Student: The target is endoribonuclease YbeY from Tissierellia, and the site spans strands, helices and adjoining loops. Its sequence is: MKNNLDRKIRGNKTFYFDKFELSISTGTQFLCVDDLYSLKKVIEKTLRVVDFRYYTQISLSIVTPGEIRDLNNRFRGIDRVTDVLSFPLDMETGILGDVVICKKVCTRQAKLYGNSFQRELMYLTCHSILHLMGYDHMNKRDKRIMRDLEKKVMREI

The starting minibinder is: MTEEQKELERQMREGIRLIKEGKAKPVELFFVLYRAEEVGGMPPELFEEFDSELFELMKNAVA

The predicted pose of the binder on its target:
């Protein structure tokens, strides 16, 4: 357990993969290298499941409860902590947008659901990327479509 | 304006330009602006200008 904490991603780093680049910002927090491999896997599978064929850029920010509350209030009018926020970018270059994850909430939800931190992180990332691609869950049909895609991504991951 | 405020203005203007070019993260620039506000920030009219530009870039937020 403790030797994995010596392999940490801190600050601002960009990782270049075959089908996408991933920019990670952790502020004063961190992710482990195993978390990066989990993110690579889930992003690759999400893009494959929806047949997204463009090289793309994804930003992921790890934030505190206060930080995500501020974003949620400012941009959604909801003054509460949440687990994830997605900011689609209206760009012509095929850039998907920003994924913002509250690490503390992710950790708490993993324990509540009986999942590893990596599995919960992958689920929130998948959920957010589907939002960046224009999927939503505002009605029963769209909720089912998005949930079926999430299940397909998360199966055997 | 102080030298710190002039540098922050420069940072914000460059950041916004890069975001519009797809080369920088709106969320990171949001925290640059709002943390600067907590410590005495920048002139109110500059804060309002940058806050409005970030809002237009980030207004389609989803949970």

Tutor: All the structures and binding effects we discuss are computed predictions, not measurements. Each mutant is built on and compared with the reference, the best design so far.

Student: What do K20M, K25R, E28Y and F55Q do together?

Tutor: The predicted effect is neutral, so the reference stays. Binder Arg25 trades a hydrogen bond to target Ser23 for a salt bridge with Asp98. Binder Tyr28 loses the bond to target Ser25, and Gln55 keeps target Phe75 but loses Arg74. Position 20 has no steady contact either way. Gains and losses may cancel.

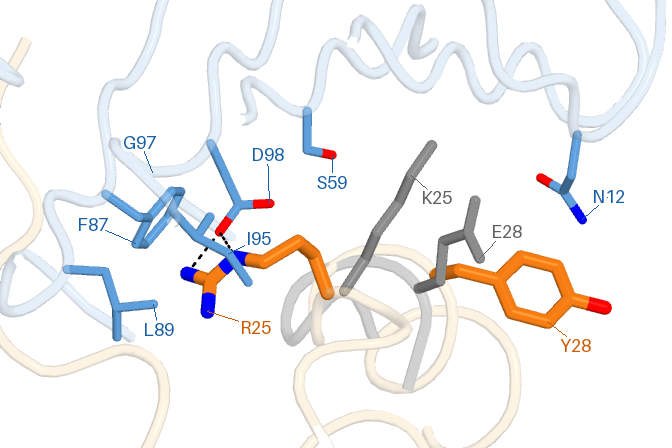
K25R and E28Y, with old side chains gray, new ones orange, and target residues including Asn12, Ser59 and Asp98 blue. Here and below, any dashes link polar atoms that lie close in one sampled model; a bond that most other predictions lack is treated as absent in the text.

Student: What about F30Y with A63R?

Tutor: This is a better predicted binder and becomes the reference. At the binder's tip, Arg63 keeps alanine's contacts and adds a salt bridge to target Asp83. In helix 2, Tyr30 still lies against target Leu71 and Phe75, though no longer Arg74. The new charge pair is a plausible cause, but neither mutation is tested alone.

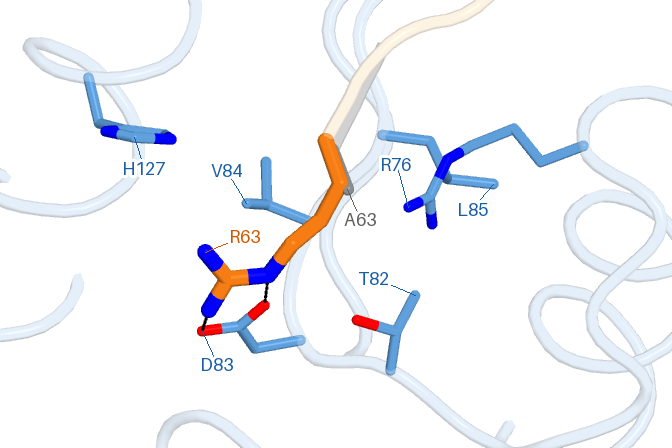
A63R beside target Arg76 and Asp83.

Student: And D51K with R63I?

Tutor: The pair is computed to be unfavorable and is dropped. Salt bridges vanish between binder Asp51 and target Arg74, and between binder Arg63 and target Asp83. The backbone of Ile63 gains hydrogen bonds to target His127 and His137, but these apparently cannot replace complementary charges.

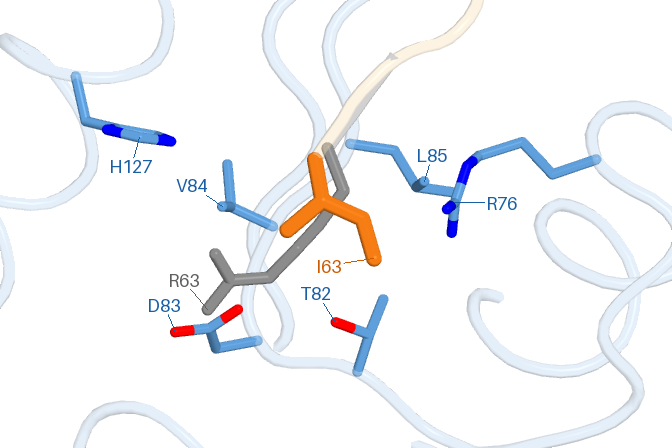
R63I with target Arg76, Asp83 and His127.

Student: How does G22L fare?

Tutor: It is inferior by the score. The binder's loop glycine only grazes target Gln57 and Ile95, whereas leucine rests on Thr93. Glycine permits backbone angles that leucine disfavors, which may matter more than the added contact.

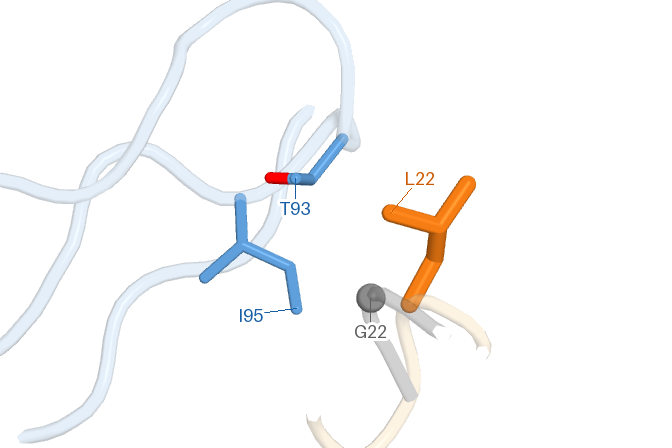
G22L near target Thr93 and Ile95.

Student: What happens with P26L, at the start of helix 2?

Tutor: The predicted effect is negative. Leucine retains proline's contact with target Leu89 and adds packing and a backbone hydrogen bond to Asp98, while binder Lys25 leaves target Ser59. The contacts offer no clear explanation; perhaps proline's rigidity helps start the helix.

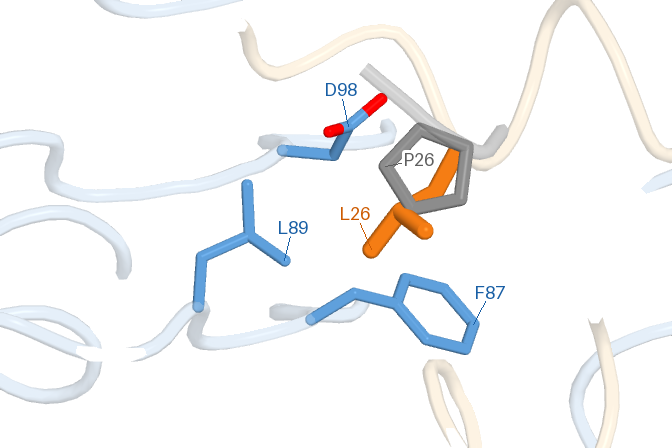
P26L among target Phe87, Leu89 and Asp98.

Student: And R35K, further along that helix?

Tutor: It is about level by the score, and the reference stays. Arginine forms a salt bridge with target Glu67, while lysine finds no lasting partner. That particular bridge seems dispensable, at least when the positive charge remains.

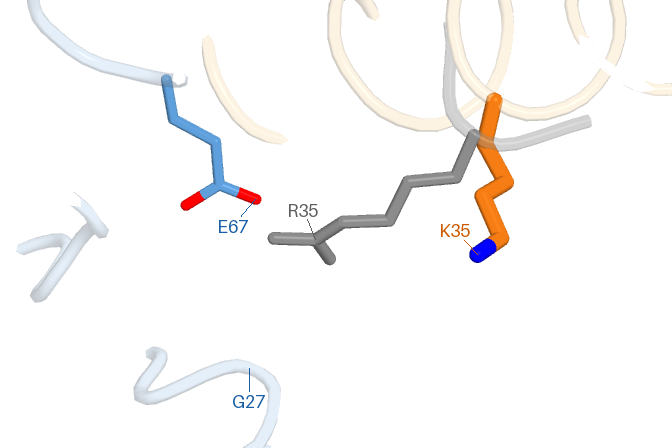
R35K with target Gly27 and Glu67.

Student: What comes of combining E28R, Y34H, R35A and M58P?

Tutor: That gives a poorer predicted binder. Binder positions 28, 34 and 35 lose their polar links to target Asn12, Arg74 and Glu67, respectively. Binder Met58 nestles against target Phe75 and Phe87, but proline hardly reaches Phe75, and the binder shifts on the site. Proline may distort helix 3, though the blame cannot be assigned to one mutation.

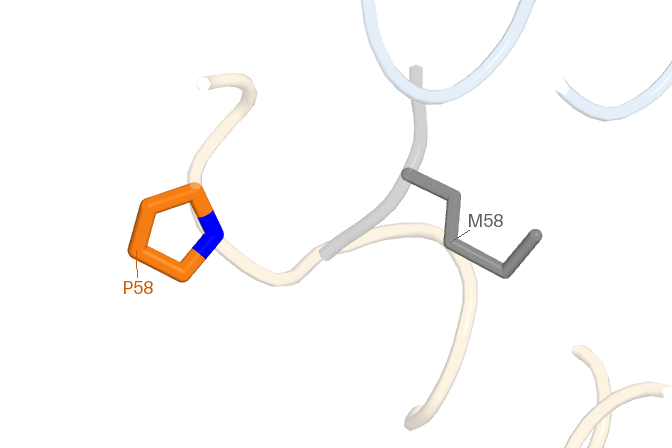
M58P, with the old binder laid onto the new pose and no target residue close enough to draw.

Student: What does K25N do?

Tutor: The computed effect is negligible, so lysine stays. In this binder loop, asparagine keeps target Ser59, gives up Ile95 and the hydrogen bond to Ser23, and meets Asp98. The position appears to accept different polar side chains.

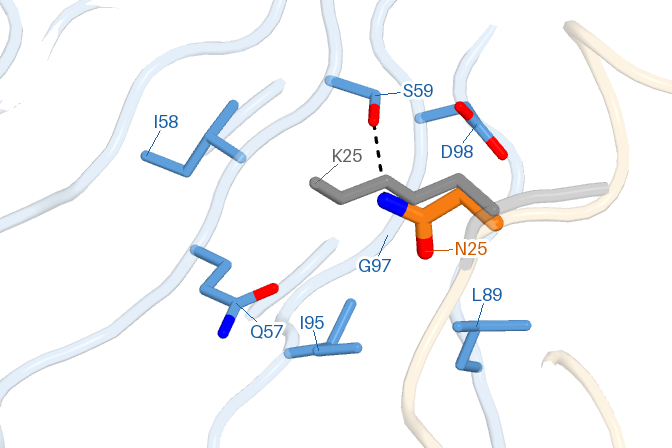
K25N beside target Ser59, Ile95 and Asp98.

Student: How about F31L and F55V together?

Tutor: Predicted binding is much the same, and neither is kept. Binder Leu31 holds target Val63 but loses Glu67 and Leu71; binder Val55 holds target Phe75 but loses Arg74. Smaller hydrophobic side chains seem able to supply the packing needed here.

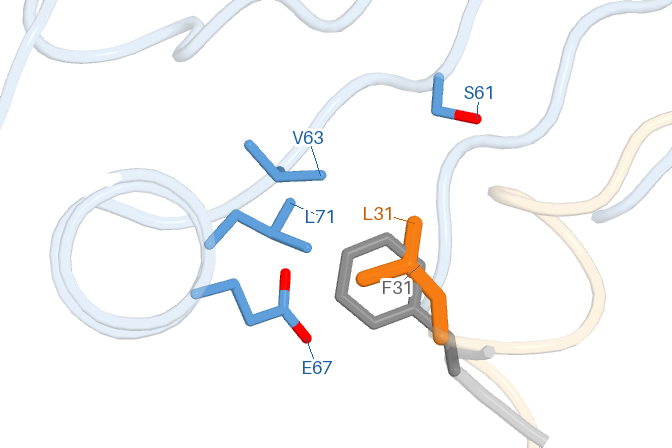
F31L with target Val63, Glu67 and Leu71.

Student: What is the result of V27R?

Tutor: It is computed to be strongly unfavorable. Binder Val27 fits against target Phe87, Asp98 and Val100, with its backbone hydrogen-bonded to Asp98. With arginine, the binder cannot be placed reliably. A long, charged side chain probably does not fit this largely hydrophobic spot, despite the nearby aspartate.

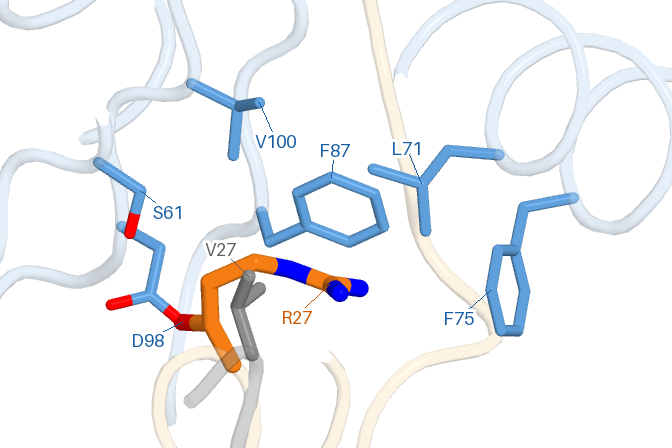
V27R with target Phe87, Asp98 and Val100.

Student: And R35L?

Tutor: This mutant is inferior by the score. Leucine loses the bridge to target Glu67, but so does lysine, without penalty. The difference may be that lysine preserves a loose electrostatic attraction, or simply suits a water-exposed position better.

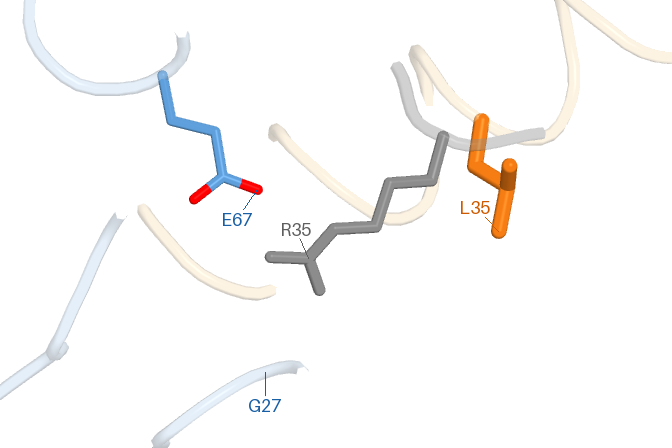
R35L near target Gly27 and Glu67.

Student: What if G22L and F31L are paired?

Tutor: Their predicted effect is negative. Binder Leu22 merely brushes target Ile95, Leu31 retains only target Val63, and binder Val27 loses its backbone bond to target Asp98. G22L is unfavorable alone, so it could account for this result.

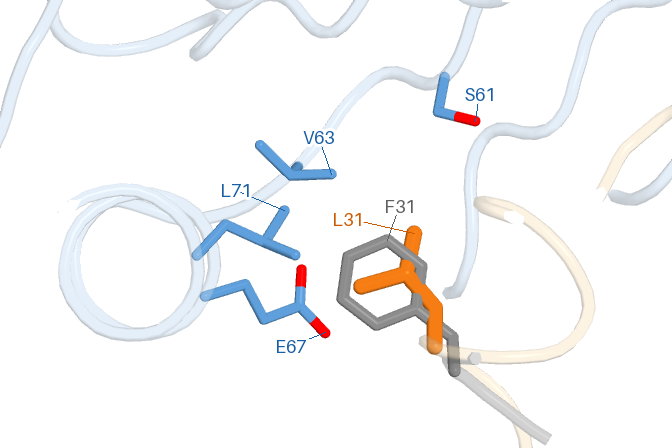
F31L alongside target Ser61, Val63, Glu67 and Leu71.

Student: How do A24N, Y30N, L57I and A61K turn out?

Tutor: They make a far poorer predicted binder, with no dependable placement on the target. In the reference, binder Tyr30 covers target Leu71 and Phe75, and binder Ala61 meets target Phe87, while positions 24 and 57 make only glancing contact. Putting polar side chains against those hydrophobic residues is a likely problem, but no mutation is isolated.

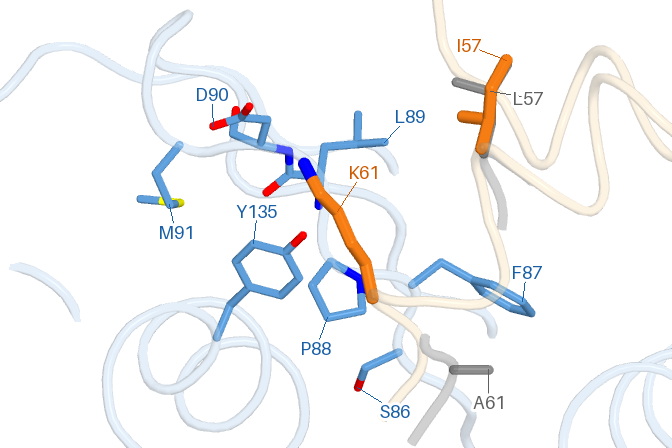
A61K and L57I laid onto the earlier design's pose, with target Phe87, Pro88 and Leu89.

Student: What about M42T, in a binder loop?

Tutor: It is far superior by the score and becomes the reference. Neither methionine nor threonine contacts the target steadily, so direct contacts do not explain it. Elsewhere, binder Tyr30 gains a hydrogen bond to target Asp70, Glu37 a salt bridge to target Arg74, and Leu57 contact with target Leu89. Some contacts with target Asn12, Ser59 and Leu71 disappear. The loop may alter how the helices sit.

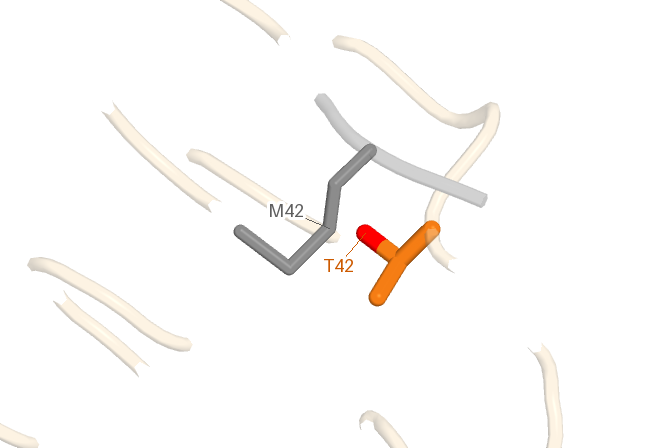
M42T, with no target residue near enough to show.

Student: And E28R, Y34K, P43D and V62I?

Tutor: The set is computed to be favorable and is carried forward. Binder Lys34 forms a salt bridge with target Asp70, which tyrosine scarcely reaches. Binder Ile62 keeps valine's contacts with target Ser86 and His131 and extends to Pro88. Binder Arg28 gains contact with target Asn12, while position 43 still has no steady partner. The bridge from binder Glu37 to target Arg74 is lost. Charge matching and fuller packing may both help, but their shares are unknown.

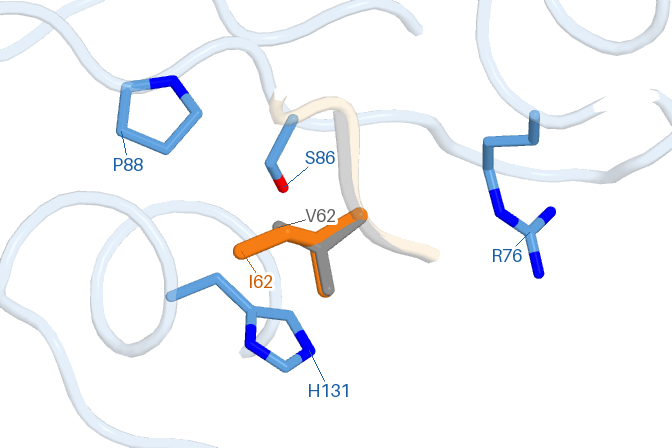
V62I beside target Ser86, Pro88 and His131.

Student: What do P26S and A61Y give?

Tutor: The predicted effect is strongly negative, so the reference stands. Binder Ser26 hydrogen-bonds to target Asp98 but loses proline's packing against Leu89 and Asp98. Binder Tyr61 keeps alanine's contacts and adds bonds to the backbone of target Phe75 and Arg76. Lost rigidity or a crowded tail might outweigh these extra hydrogen bonds.

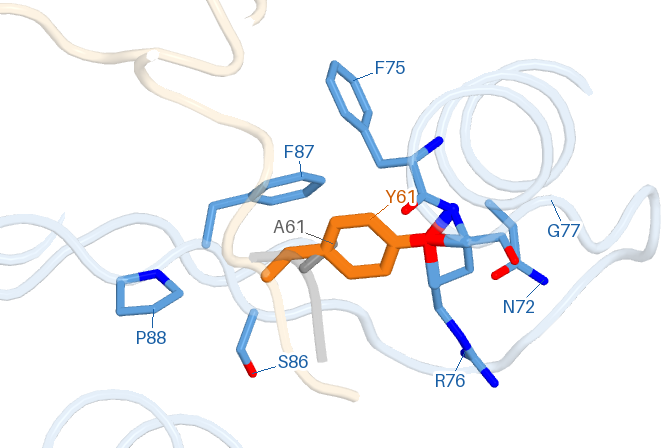
A61Y among target Phe75, Arg76 and Phe87.

Student: Which design is best overall?

Tutor: The one carrying E28R, F30Y, Y34K, M42T, P43D, V62I and A63R, a far better predicted binder than the start: MTEEQKELERQMREGIRLIKEGKAKPVRLYFVLKRAEEVGGTDPELFEEFDSELFELMKNAIR

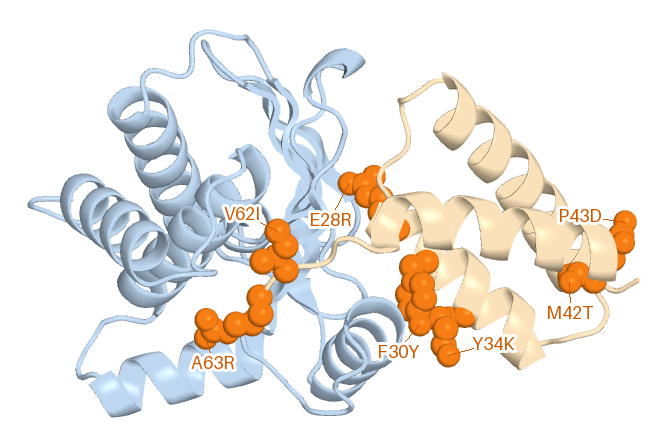
The whole final complex, with the target pale blue, the binder pale orange and side chains that differ from the start as orange spheres.

Student: So what does this target want from a binder?

Tutor: The predictions favor a hydrophobic center. Binder Pro26 lies on target Leu89, compact Val27 against target Phe87 and Val100, aromatic Tyr30 over target Leu71 and Phe75, and Met58 and small Ala61 against target Phe75 and Phe87. Binder positions 31 and 55 tolerate smaller hydrophobic residues.

Around that center they favor complementary charges: binder Lys34, Asp51 and Arg63 facing target Asp70, Arg74 and Asp83, respectively. Binder Ile62 pairs its backbone with target Ser86. Away from steady contact, the favored binder residues are glycine at 22 and threonine at 42.

They disfavor arginine at binder position 27 and leucine at 22, 26 or 35. Less certainly, because the mutations come in groups, they argue against proline in helix 3, asparagine at 30 and large residues at 61. Added contacts alone do not ensure a better predicted binder.